The target is ribosomal protein S10 from Nitzschia (possibly one domain of it).

Target sequence: MNFKKIKIKLEAFEYSALYLSEKKFINTILKNSLILARLSIINLPVEKKIYCVLRSPHTDKDSREHFEMKKHKKIIYIFYKSNLSIINLLQNTDLKPGVSCSIESF

Starting binder, the first reference: GEEEEVLILMIINAQLGENGELDITVLIVDKNGEILDETEMEFQVEGESEEEREEEAEEIIDEVREEHKERYEEIEEELREKLQ

Computed backbone of the complex, before any changes:
């Protein structure tokens, strides 16, 4: 019998969007409890990106500003019975703007 | 199989830190999201790259899931008896 694992990777620069999108996936999964037995959520370390930009094109000195952006990342693993098409259910989940999602089936 | 109701869900919530700290919470919840059991544990992953640490964390989470299988089955059995 088919026991399937799905990996969902969520990334966003705004934590609230990531958190809300995660909760939408979890809520969808809970509504369909007849098909799932196990769920794993991995909160990955924040990826800090530093951007160095010049303040003004006219400056005659090394005048730089640094912008720090924090990329938040989460992985969700879903273990489900293969008799149901959960991928379609997950693809129809409405994500918040700015959230990157990739879904991988094993 | 026809519809066999799944009464509870095992949720493993893990936090992986920058320095390889791995904090894991195992939750067993009912279909309404009520927490029936909660266990917390801590590990240290040693991978040199972010990818290696993620893979090591995934392996540990797999082991934790297997360790909690009996607890899950105990709680599910108790709930099914109450529904009789």
């Amino acid at each position: 019998m088919n026991f399937k694992k799905i990996k969902i990777k969520l990334e966003a620069f705004e934590y609230s969007a990531l958190y809300l999108s995660e909760k939408k996936f979890i809520n969808t999964i809970l509504k369909n409890s007849l098909i799932l037995a196990r769920l794993s959520i991995i909160n990955l370390p924040v990826e800090k990106k530093i951007y160095c930009v010049l303040r003004s094109p006219h400056t005659d000195k090394d005048s730089r500003e640094h912008f720090e952006m924090k990329k938040h990342k989460k992985i969700i693993y879903i273990f489900y019975k293969s008799n149901l098409s959960i991928i379609n259910l997950l693809q129809n989940t409405d994500l918040k703007p700015g959230v990157s999602c990739s879904i991988e089936s094993f | 199989g026809e519809e066999e109701e799944v009464l509870i869900l095992m949720i493993i919530n893990a936090q992986l830190g920058e320095n390889g700290e791995l904090d894991i919470t195992v939750l067993i919840v009912d279909k309404n999201g009520e927490i029936l059991d909660e266990t917390e544990m801590e590990f240290q992953v040693e991978g040199e790259s972010e990818e290696e640490r993620e893979e090591e964390a995934e392996e540990i989470i797999d082991e934790v899931r297997e360790e909690h299988k009996e607890r899950y089955e105990e709680i599910e059995e108790e709930l099914r008896e109450k529904l009789q």

All structures and binding outcomes here are computed, not measured, and may be wrong.

## Mutant 1: E4G/K31E

Both substitutions are in binder loops. In the reference, Glu4 makes marginal contact with target Leu34, and Lys31 does the same with target Ser33.

The double mutant is a poorer predicted binder, so the reference stays. Neither new residue keeps a steady target contact. Nearby, Glu5 no longer packs on target Leu34, Leu9 comes off target Arg38, and Met10 drops a backbone hydrogen bond with target Ala37. Glycine has no side chain to offer, which may contribute, but the pair can't be separated.

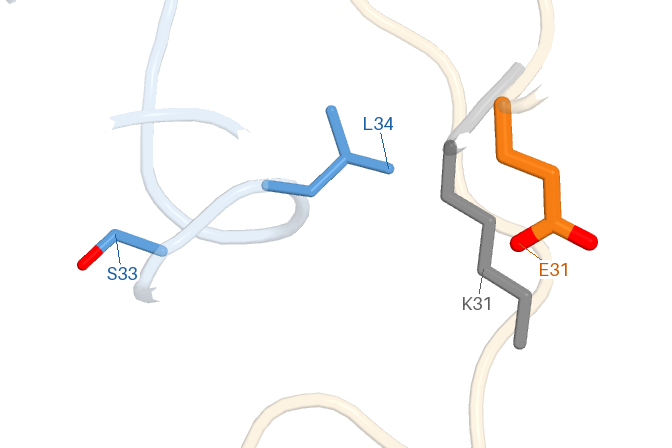
Close-up of K31E near target Ser33 and Leu34, with the old side chain in gray, the new one in orange and target residues in blue. In every panel, a dashed line is a polar contact in that particular model; the discussion ignores those that don't recur across predictions.

## Mutant 2: L9F/Y72W

Leu9, on the binder's first strand, packs against target Leu36, Ala37 and Arg38. Tyr72, on the helix, only grazes target Ala37.

Predicted affinity is lower, and the reference is unchanged. Phe9 now packs on target Leu30 instead of its three former partners, while Trp72 finds no steady contact. The Met10 backbone hydrogen bond with Ala37 goes too. Phe is larger and aromatic, so it may not fit where Leu did, though Y72W could share the blame.

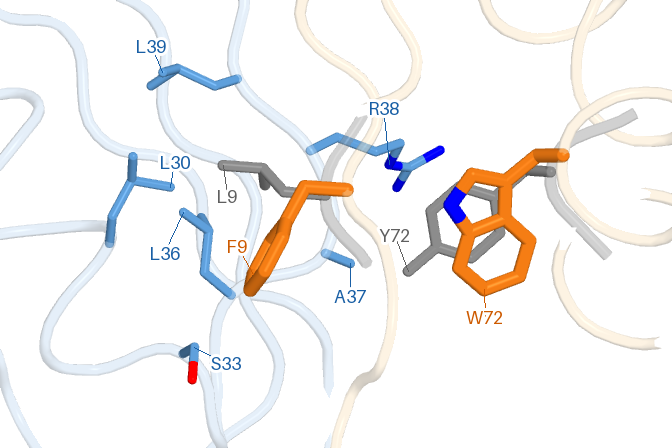
Close-up of L9F and Y72W with target Leu30, Ser33, Leu36, Ala37, Arg38 and Leu39.

## Mutant 3: Q15L/Y72W

Gln15 is a strand residue lightly touching target Asn43 and Leu44. Tyr72 again starts from its slight contact with target Ala37.

This one underperforms the reference in silico and is not carried forward. Leu15 keeps only a light touch on Asn43. Trp72 does pack on target Arg38 this time, but Glu5 loses Leu34 and Met10 loses its backbone bond with Ala37. Leu cannot hydrogen-bond through its side chain, so it is a plausible mismatch beside polar Asn43; the pairing with Y72W leaves that untested.

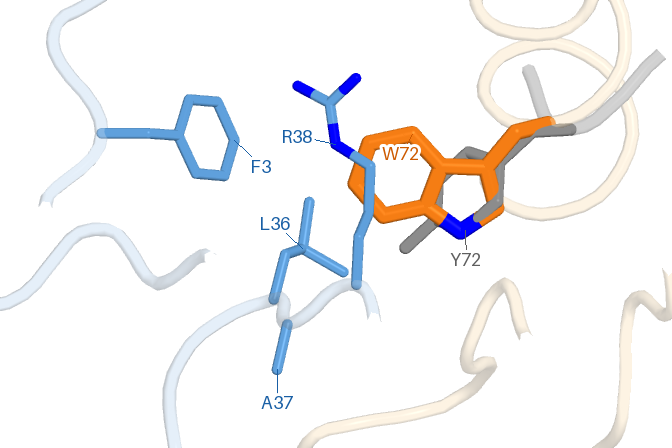
Close-up of Y72W with target Phe3, Leu36, Ala37 and Arg38.

## Mutant 4: N13A

This is a single substitution on the first strand. Asn13 hydrogen-bonds to target Asn43.

There is a large predicted loss, and the reference stands. Ala13 barely reaches target Ile41. Ile11 stops packing on target Leu39, and the Ala14 backbone loses a hydrogen bond to Asn43. New salt bridges from Glu54 to target Lys9 and from Glu58 to target Lys7 don't make up for this, and Glu50 ends up near the like charge of target Glu47. The likely reason is that Ala has no polar group to replace what Asn offered.

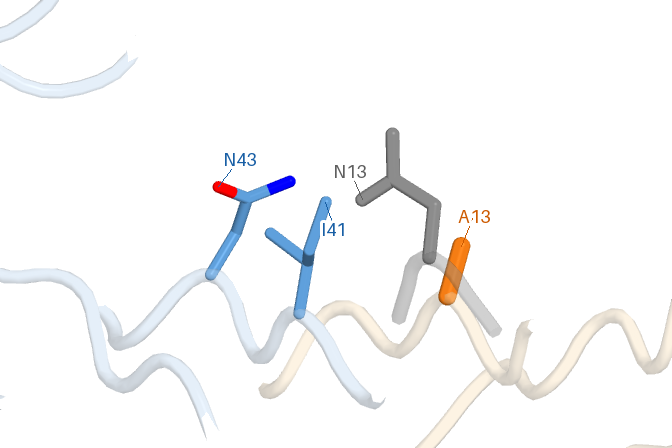
Close-up of N13A with target Ile41 and Asn43.

## Mutant 5: I11Y/A14M

Both positions are on the first strand. Ile11 packs on target Leu39. Ala14 pairs through its backbone with target Ile41 and Asn43.

The double mutant is predicted to be strongly deleterious, so the reference is kept. The model doesn't settle on a trustworthy arrangement of the complex, which means there are no new contacts to interpret. Both side chains grow, but nothing here shows which one does the damage.

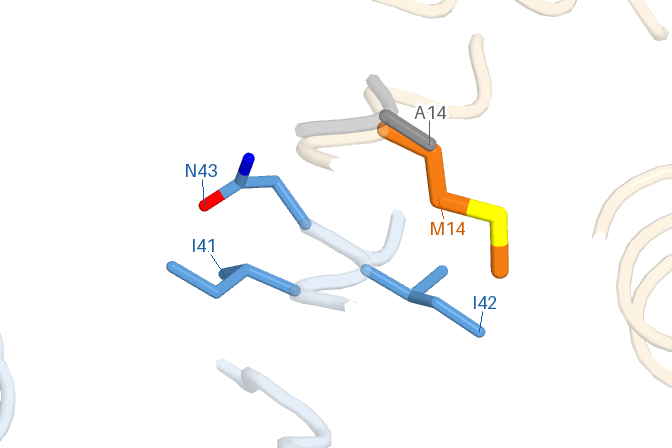
Close-up of A14M, laid onto the earlier design's pose, with target Ile41, Ile42 and Asn43.

## Mutant 6: M10Y/R65N

Met10 makes backbone hydrogen bonds with target Ala37 and Leu39. Arg65, on the helix, packs on target Arg38 and Phe79 and hydrogen-bonds to target Ser40.

The reference outperforms this mutant in silico and remains in place. Tyr10 keeps both backbone bonds and adds packing on Arg38; Asn65 keeps Ser40 and Phe79 but gives up Arg38. Leu16 gains target Leu44, and Glu58 gains a salt bridge with target Lys7. Against that, Glu5, Leu9 and Ile11 lose packing on target Leu34, Arg38 and Leu39 respectively. Those losses may outweigh the gains, but the contacts don't settle it.

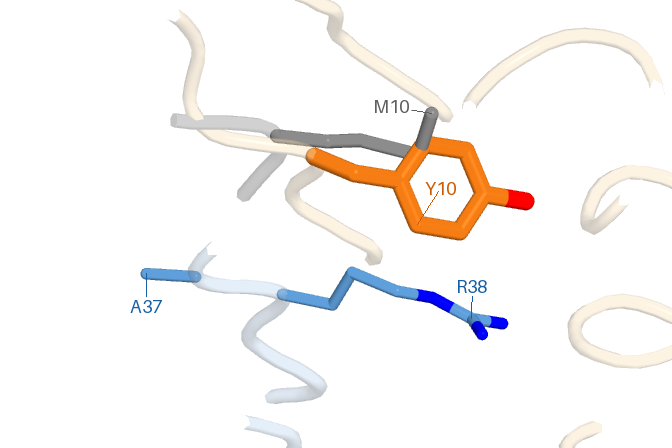
Close-up of M10Y with target Ala37 and Arg38.

## Mutant 7: I12V/N13E

Ile12 pairs through its backbone with target Leu39 and Ile41 and packs on target Ser40. Its neighbor Asn13 holds the hydrogen bond to target Asn43.

The result is a predicted loss, and the reference does not change. Val12 reproduces every contact of Ile12. Glu13 keeps the bond to Asn43 and packs on Ile41, while Leu9 gains target Leu30 and Ile11 gains Ile41. The drawback visible in the model is Glu13 sitting close to target Glu22, and repulsion between the two negative charges is a reasonable explanation.

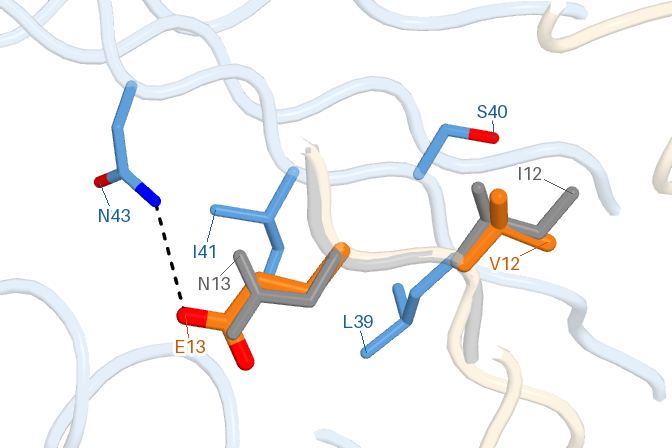
Close-up of I12V and N13E with target Leu39, Ser40, Ile41 and Asn43.

## Mutant 8: I12W/R65L

Position 12 is tried again, from the same Ile with its backbone pairing and its packing on target Ser40. Arg65 starts from its contacts with target Arg38, Phe79 and Ser40.

This is a far poorer predicted binder than the reference, which stays. The predicted complex is too uncertain to read contacts from. Trp is much bulkier than Ile and may not be accommodated in the paired strand, but R65L changes at the same time.

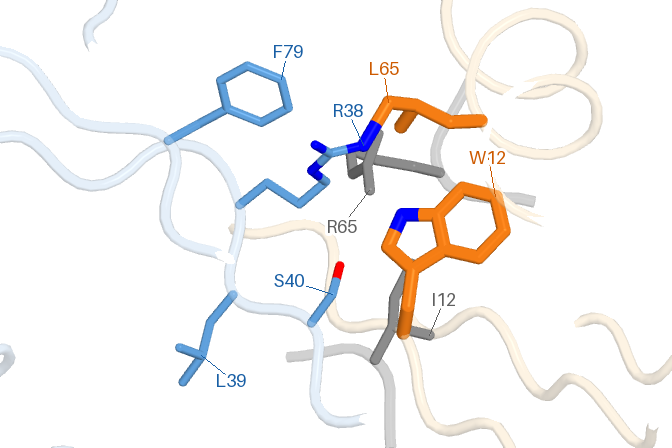
Close-up of I12W and R65L with target Arg38, Leu39, Ser40 and Phe79.

## Mutant 9: A14E/E54Q

Ala14 pairs through its backbone with target Ile41 and Asn43. Glu54, on the helix, packs on target Leu44.

Predicted affinity is much lower, and the reference holds. Again there is no dependable model of the bound state. A charged side chain placed beside target isoleucines is a likely problem, though E54Q also removes a negative charge and can't be ruled out.

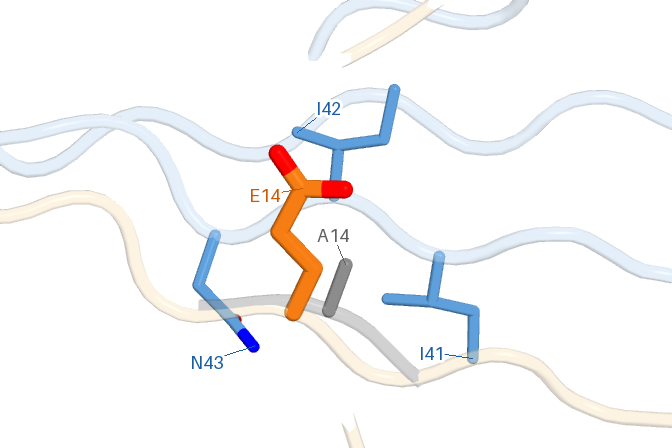
Close-up of A14E with target Ile41, Ile42 and Asn43.

## Mutant 10: V6P

Val6 is in the loop leading into the first strand, where it packs on target Leu34.

The substitution is predicted to be neutral, so the reference is retained. Pro6 has only slight contact with target Leu36, and Glu3 picks up a salt bridge with target Lys81. The hydrophobic contact of Val6 with Leu34 is apparently not worth much in the prediction.

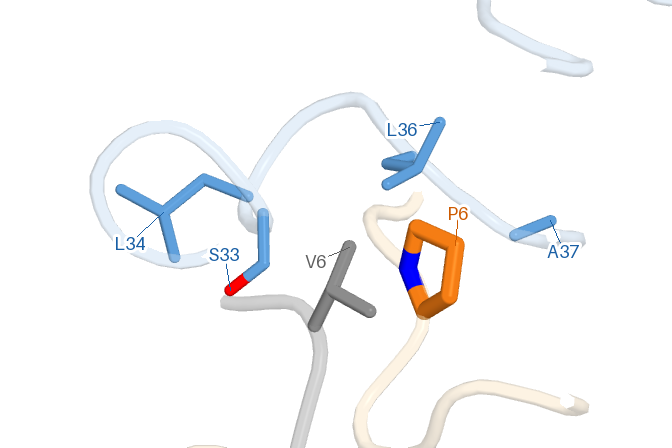
Close-up of V6P with target Ser33, Leu34, Leu36 and Ala37.

## Mutant 11: V6S/I61S

Val6 starts from the same packing on target Leu34. Ile61, on the helix, packs on target Ile42.

Here there is a predicted gain, and V6S/I61S becomes the new reference. The Ser6 side chain hydrogen-bonds to the backbone of target Leu36, while Ser61 only skims target Ser40 and Ile42. Glu5 moves from Leu34 to target Ser33, Leu9 gains Leu30 and Gln15 gains Asn43, at the cost of the Met10 backbone bond with Ala37. Ser6 being small and polar may explain some of the gain, but the share of each Ser is unknown.

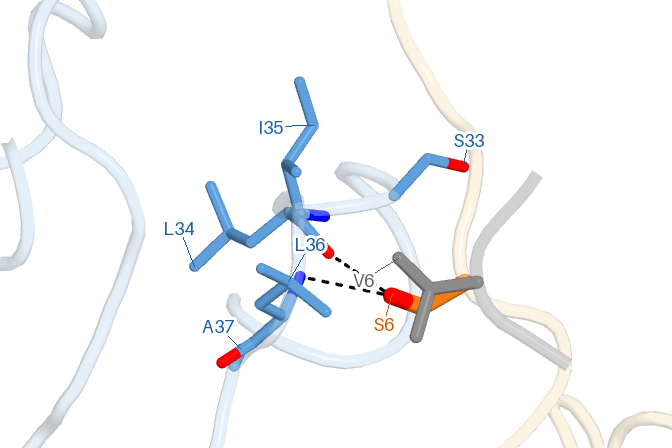
Close-up of V6S with target Ser33, Leu34, Ile35, Leu36 and Ala37.

## Mutant 12: I12L/R65L

In the new reference, Ile12 still pairs with target Leu39 and Ile41 and packs on Ser40. Arg65 packs on target Arg38 and Phe79.

Prediction puts this mutant level with the reference, and it is not adopted. Leu12 keeps all the Ile12 contacts, as might be expected from its similar size and polarity. Leu65 keeps Phe79 but not Arg38. Elsewhere, Leu9 swaps target Leu30 and Leu39 for Leu36, Met10 regains its backbone bond with Ala37, Glu54 forms a salt bridge with target Lys73, and Glu5 loses Ser33.

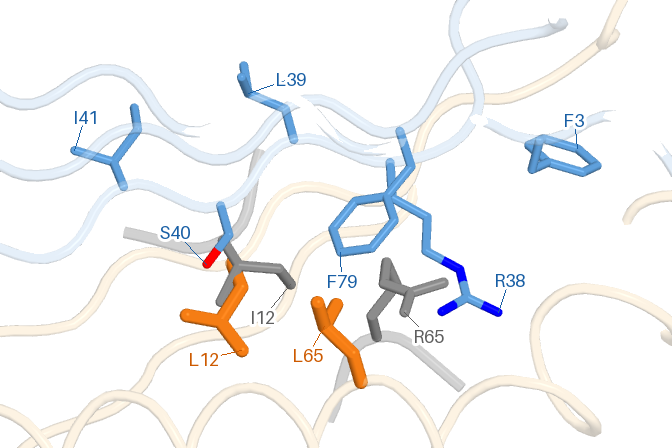
Close-up of I12L and R65L with target Phe3, Arg38, Leu39, Ser40, Ile41 and Phe79.

## Mutant 13: L16I/E58L

Leu16, at the end of the first strand, pairs through its backbone with target Asn43 and packs on target Pro45. Glu58, on the helix, packs on target Tyr77 and hydrogen-bonds to it.

The mutant outperforms the reference in silico and replaces it. Ile16 keeps its earlier contacts and adds target Ile42. Leu58 gives up the hydrogen bond but packs on both Ile42 and Tyr77. Glu50 now packs on Leu44, Glu54 hydrogen-bonds to Tyr77 and Ser61 to Ser40; Leu9 loses Ala37, Met10 its backbone bond with Leu39, and Gln15 its packing on Asn43. More hydrophobic contact around Ile42 is the likely benefit, from the two substitutions jointly.

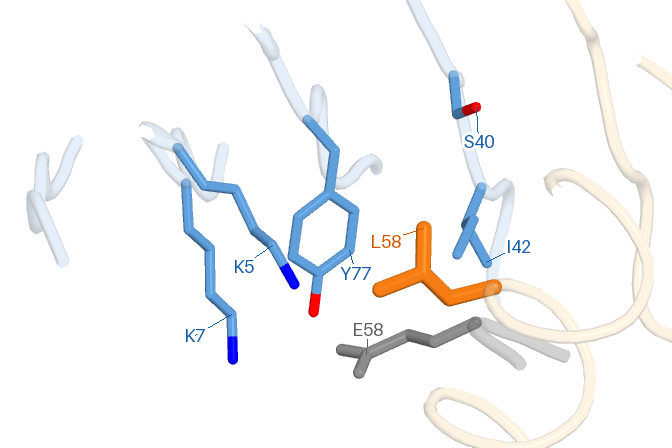
Close-up of E58L with target Lys5, Lys7, Ser40, Ile42 and Tyr77.

## Mutant 14: G1L/E54S

Gly1 has no steady target contact. Glu54 is now busy: it has a salt bridge with target Lys7, packs on target Ile75 and hydrogen-bonds to target Tyr77.

The pair is predicted to be deleterious, leaving the reference as it was. Leu1 still touches nothing steadily, and Ser54 only brushes Ile42, Leu44 and Ile75. Leu9 regains Ala37, but the Arg65 side chain loses a hydrogen bond to the backbone of Leu39. Ser is short and uncharged, so it cannot replace the salt bridge, the probable main cost.

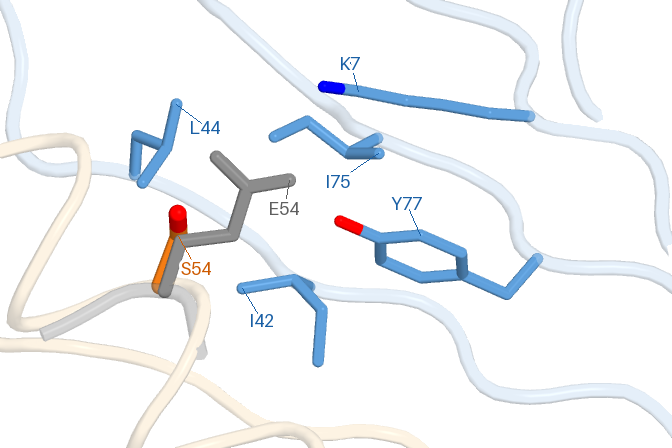
Close-up of E54S with target Lys7, Ile42, Leu44, Ile75 and Tyr77.

## Mutant 15: N13R

Asn13 still hydrogen-bonds to target Asn43 in this reference, and it changes alone.

Predicted binding is essentially unchanged, so the reference carries on. Arg13 exchanges the Asn43 bond for a salt bridge with target Glu22, but also sits near positively charged Lys23. Ser6 hydrogen-bonds to the Leu36 backbone, and Leu9 gains target Ile29 and Ala37. Ile12 loses Ser40, the Ala14 backbone loses a bond to Asn43, and Arg65 loses the Leu39 backbone. Attraction to Glu22 may roughly offset what is given up.

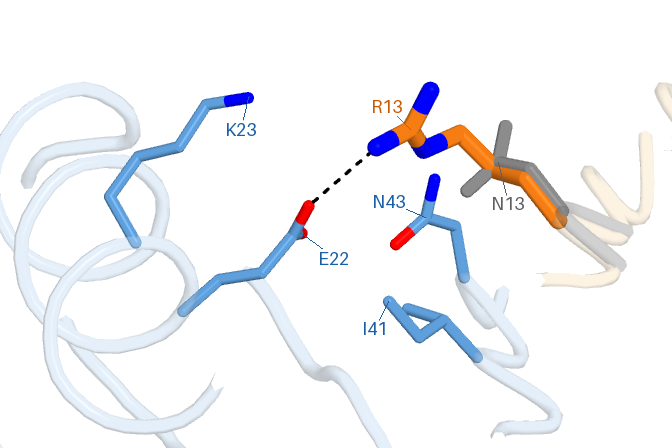
Close-up of N13R with target Glu22, Lys23, Ile41 and Asn43.

## Mutant 16: A14M

Ala14 pairs through its backbone with target Ile41 and Asn43, and its small side chain packs on target Ile42. It is the only residue changed.

A14M is a better predicted binder and becomes the reference. Met14 keeps the backbone bonds and packs on Ser40, Ile41 and Ile42. Glu5 gains a hydrogen bond to Ser33, and Leu9 gains Ile29 and Ala37; Ile12 loses Ser40, while Ala57 and Leu58 lose Ile42. A larger hydrophobic side chain probably covers the isoleucines better. The same substitution sat in the failed I11Y/A14M mutant, so either Tyr11 or the earlier background was the obstacle there.

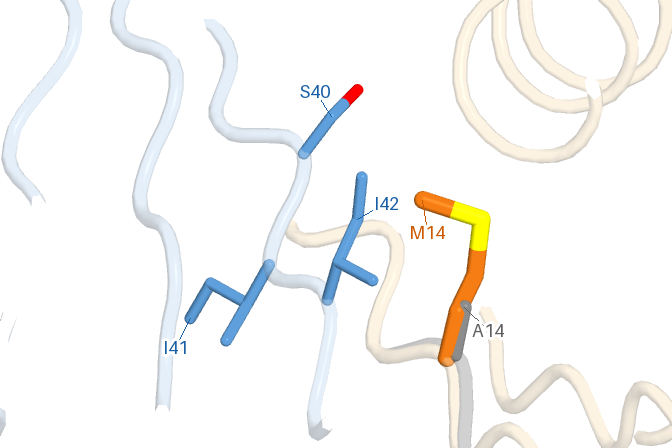
Close-up of A14M with target Ser40, Ile41 and Ile42.

## The best design and what this target wants

The best design overall is this last reference, V6S/A14M/L16I/E58L/I61S, with a large predicted gain over the start.

Final binder: GEEEESLILMIINMQIGENGELDITVLIVDKNGEILDETEMEFQVEGESEEEREEEALEISDEVREEHKERYEEIEEELREKLQ

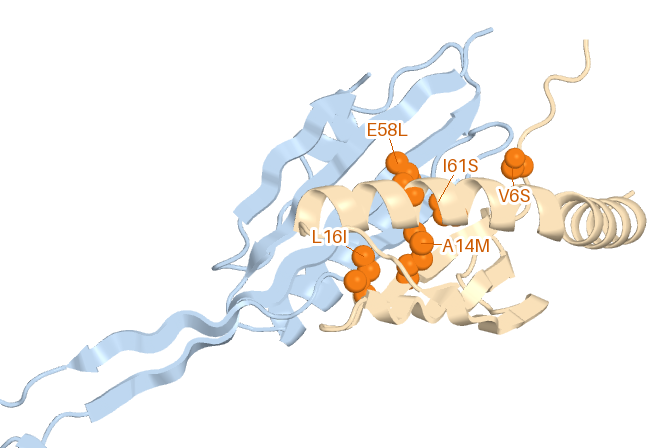
The whole final complex, with the target in pale blue, the binder in pale orange and the side chains that differ from the start as orange spheres.

The predictions favor a binder strand that pairs with target residues 39 to 43 through the backbones of positions 10, 12, 14 and 16. Position 12 accepts Ile or Leu; Trp appeared only in a failed pair. Position 14 favors Met in the final background, and Glu there looks risky. Ile at 16 suits Ile42 and Pro45, though it was tested only alongside E58L.

On the same strand, Leu9 and Ile11 fill the hydrophobic patch around Ile26, Ile29, Leu30 and Leu39, and the aromatic replacements tried there came in losing pairs. Position 13 wants a polar side chain: Asn or Arg is tolerated, Ala is costly, and Glu risks repulsion from Glu22. Ser at 6 can reach the Leu36 backbone.

On the helix, acidic residues at 50 and 54 suit Lys73 and Lys7, and Leu at 58 suits Tyr77 and Phe79. Ser at 61 can hydrogen-bond to Ser40, but its own contribution was never isolated. Position 65 looks more forgiving, since Leu there was neutral alongside I12L. Above all, avoid removing the polar group at 13, and be wary of bulk or charge on the paired strand unless the model shows a clear place for it.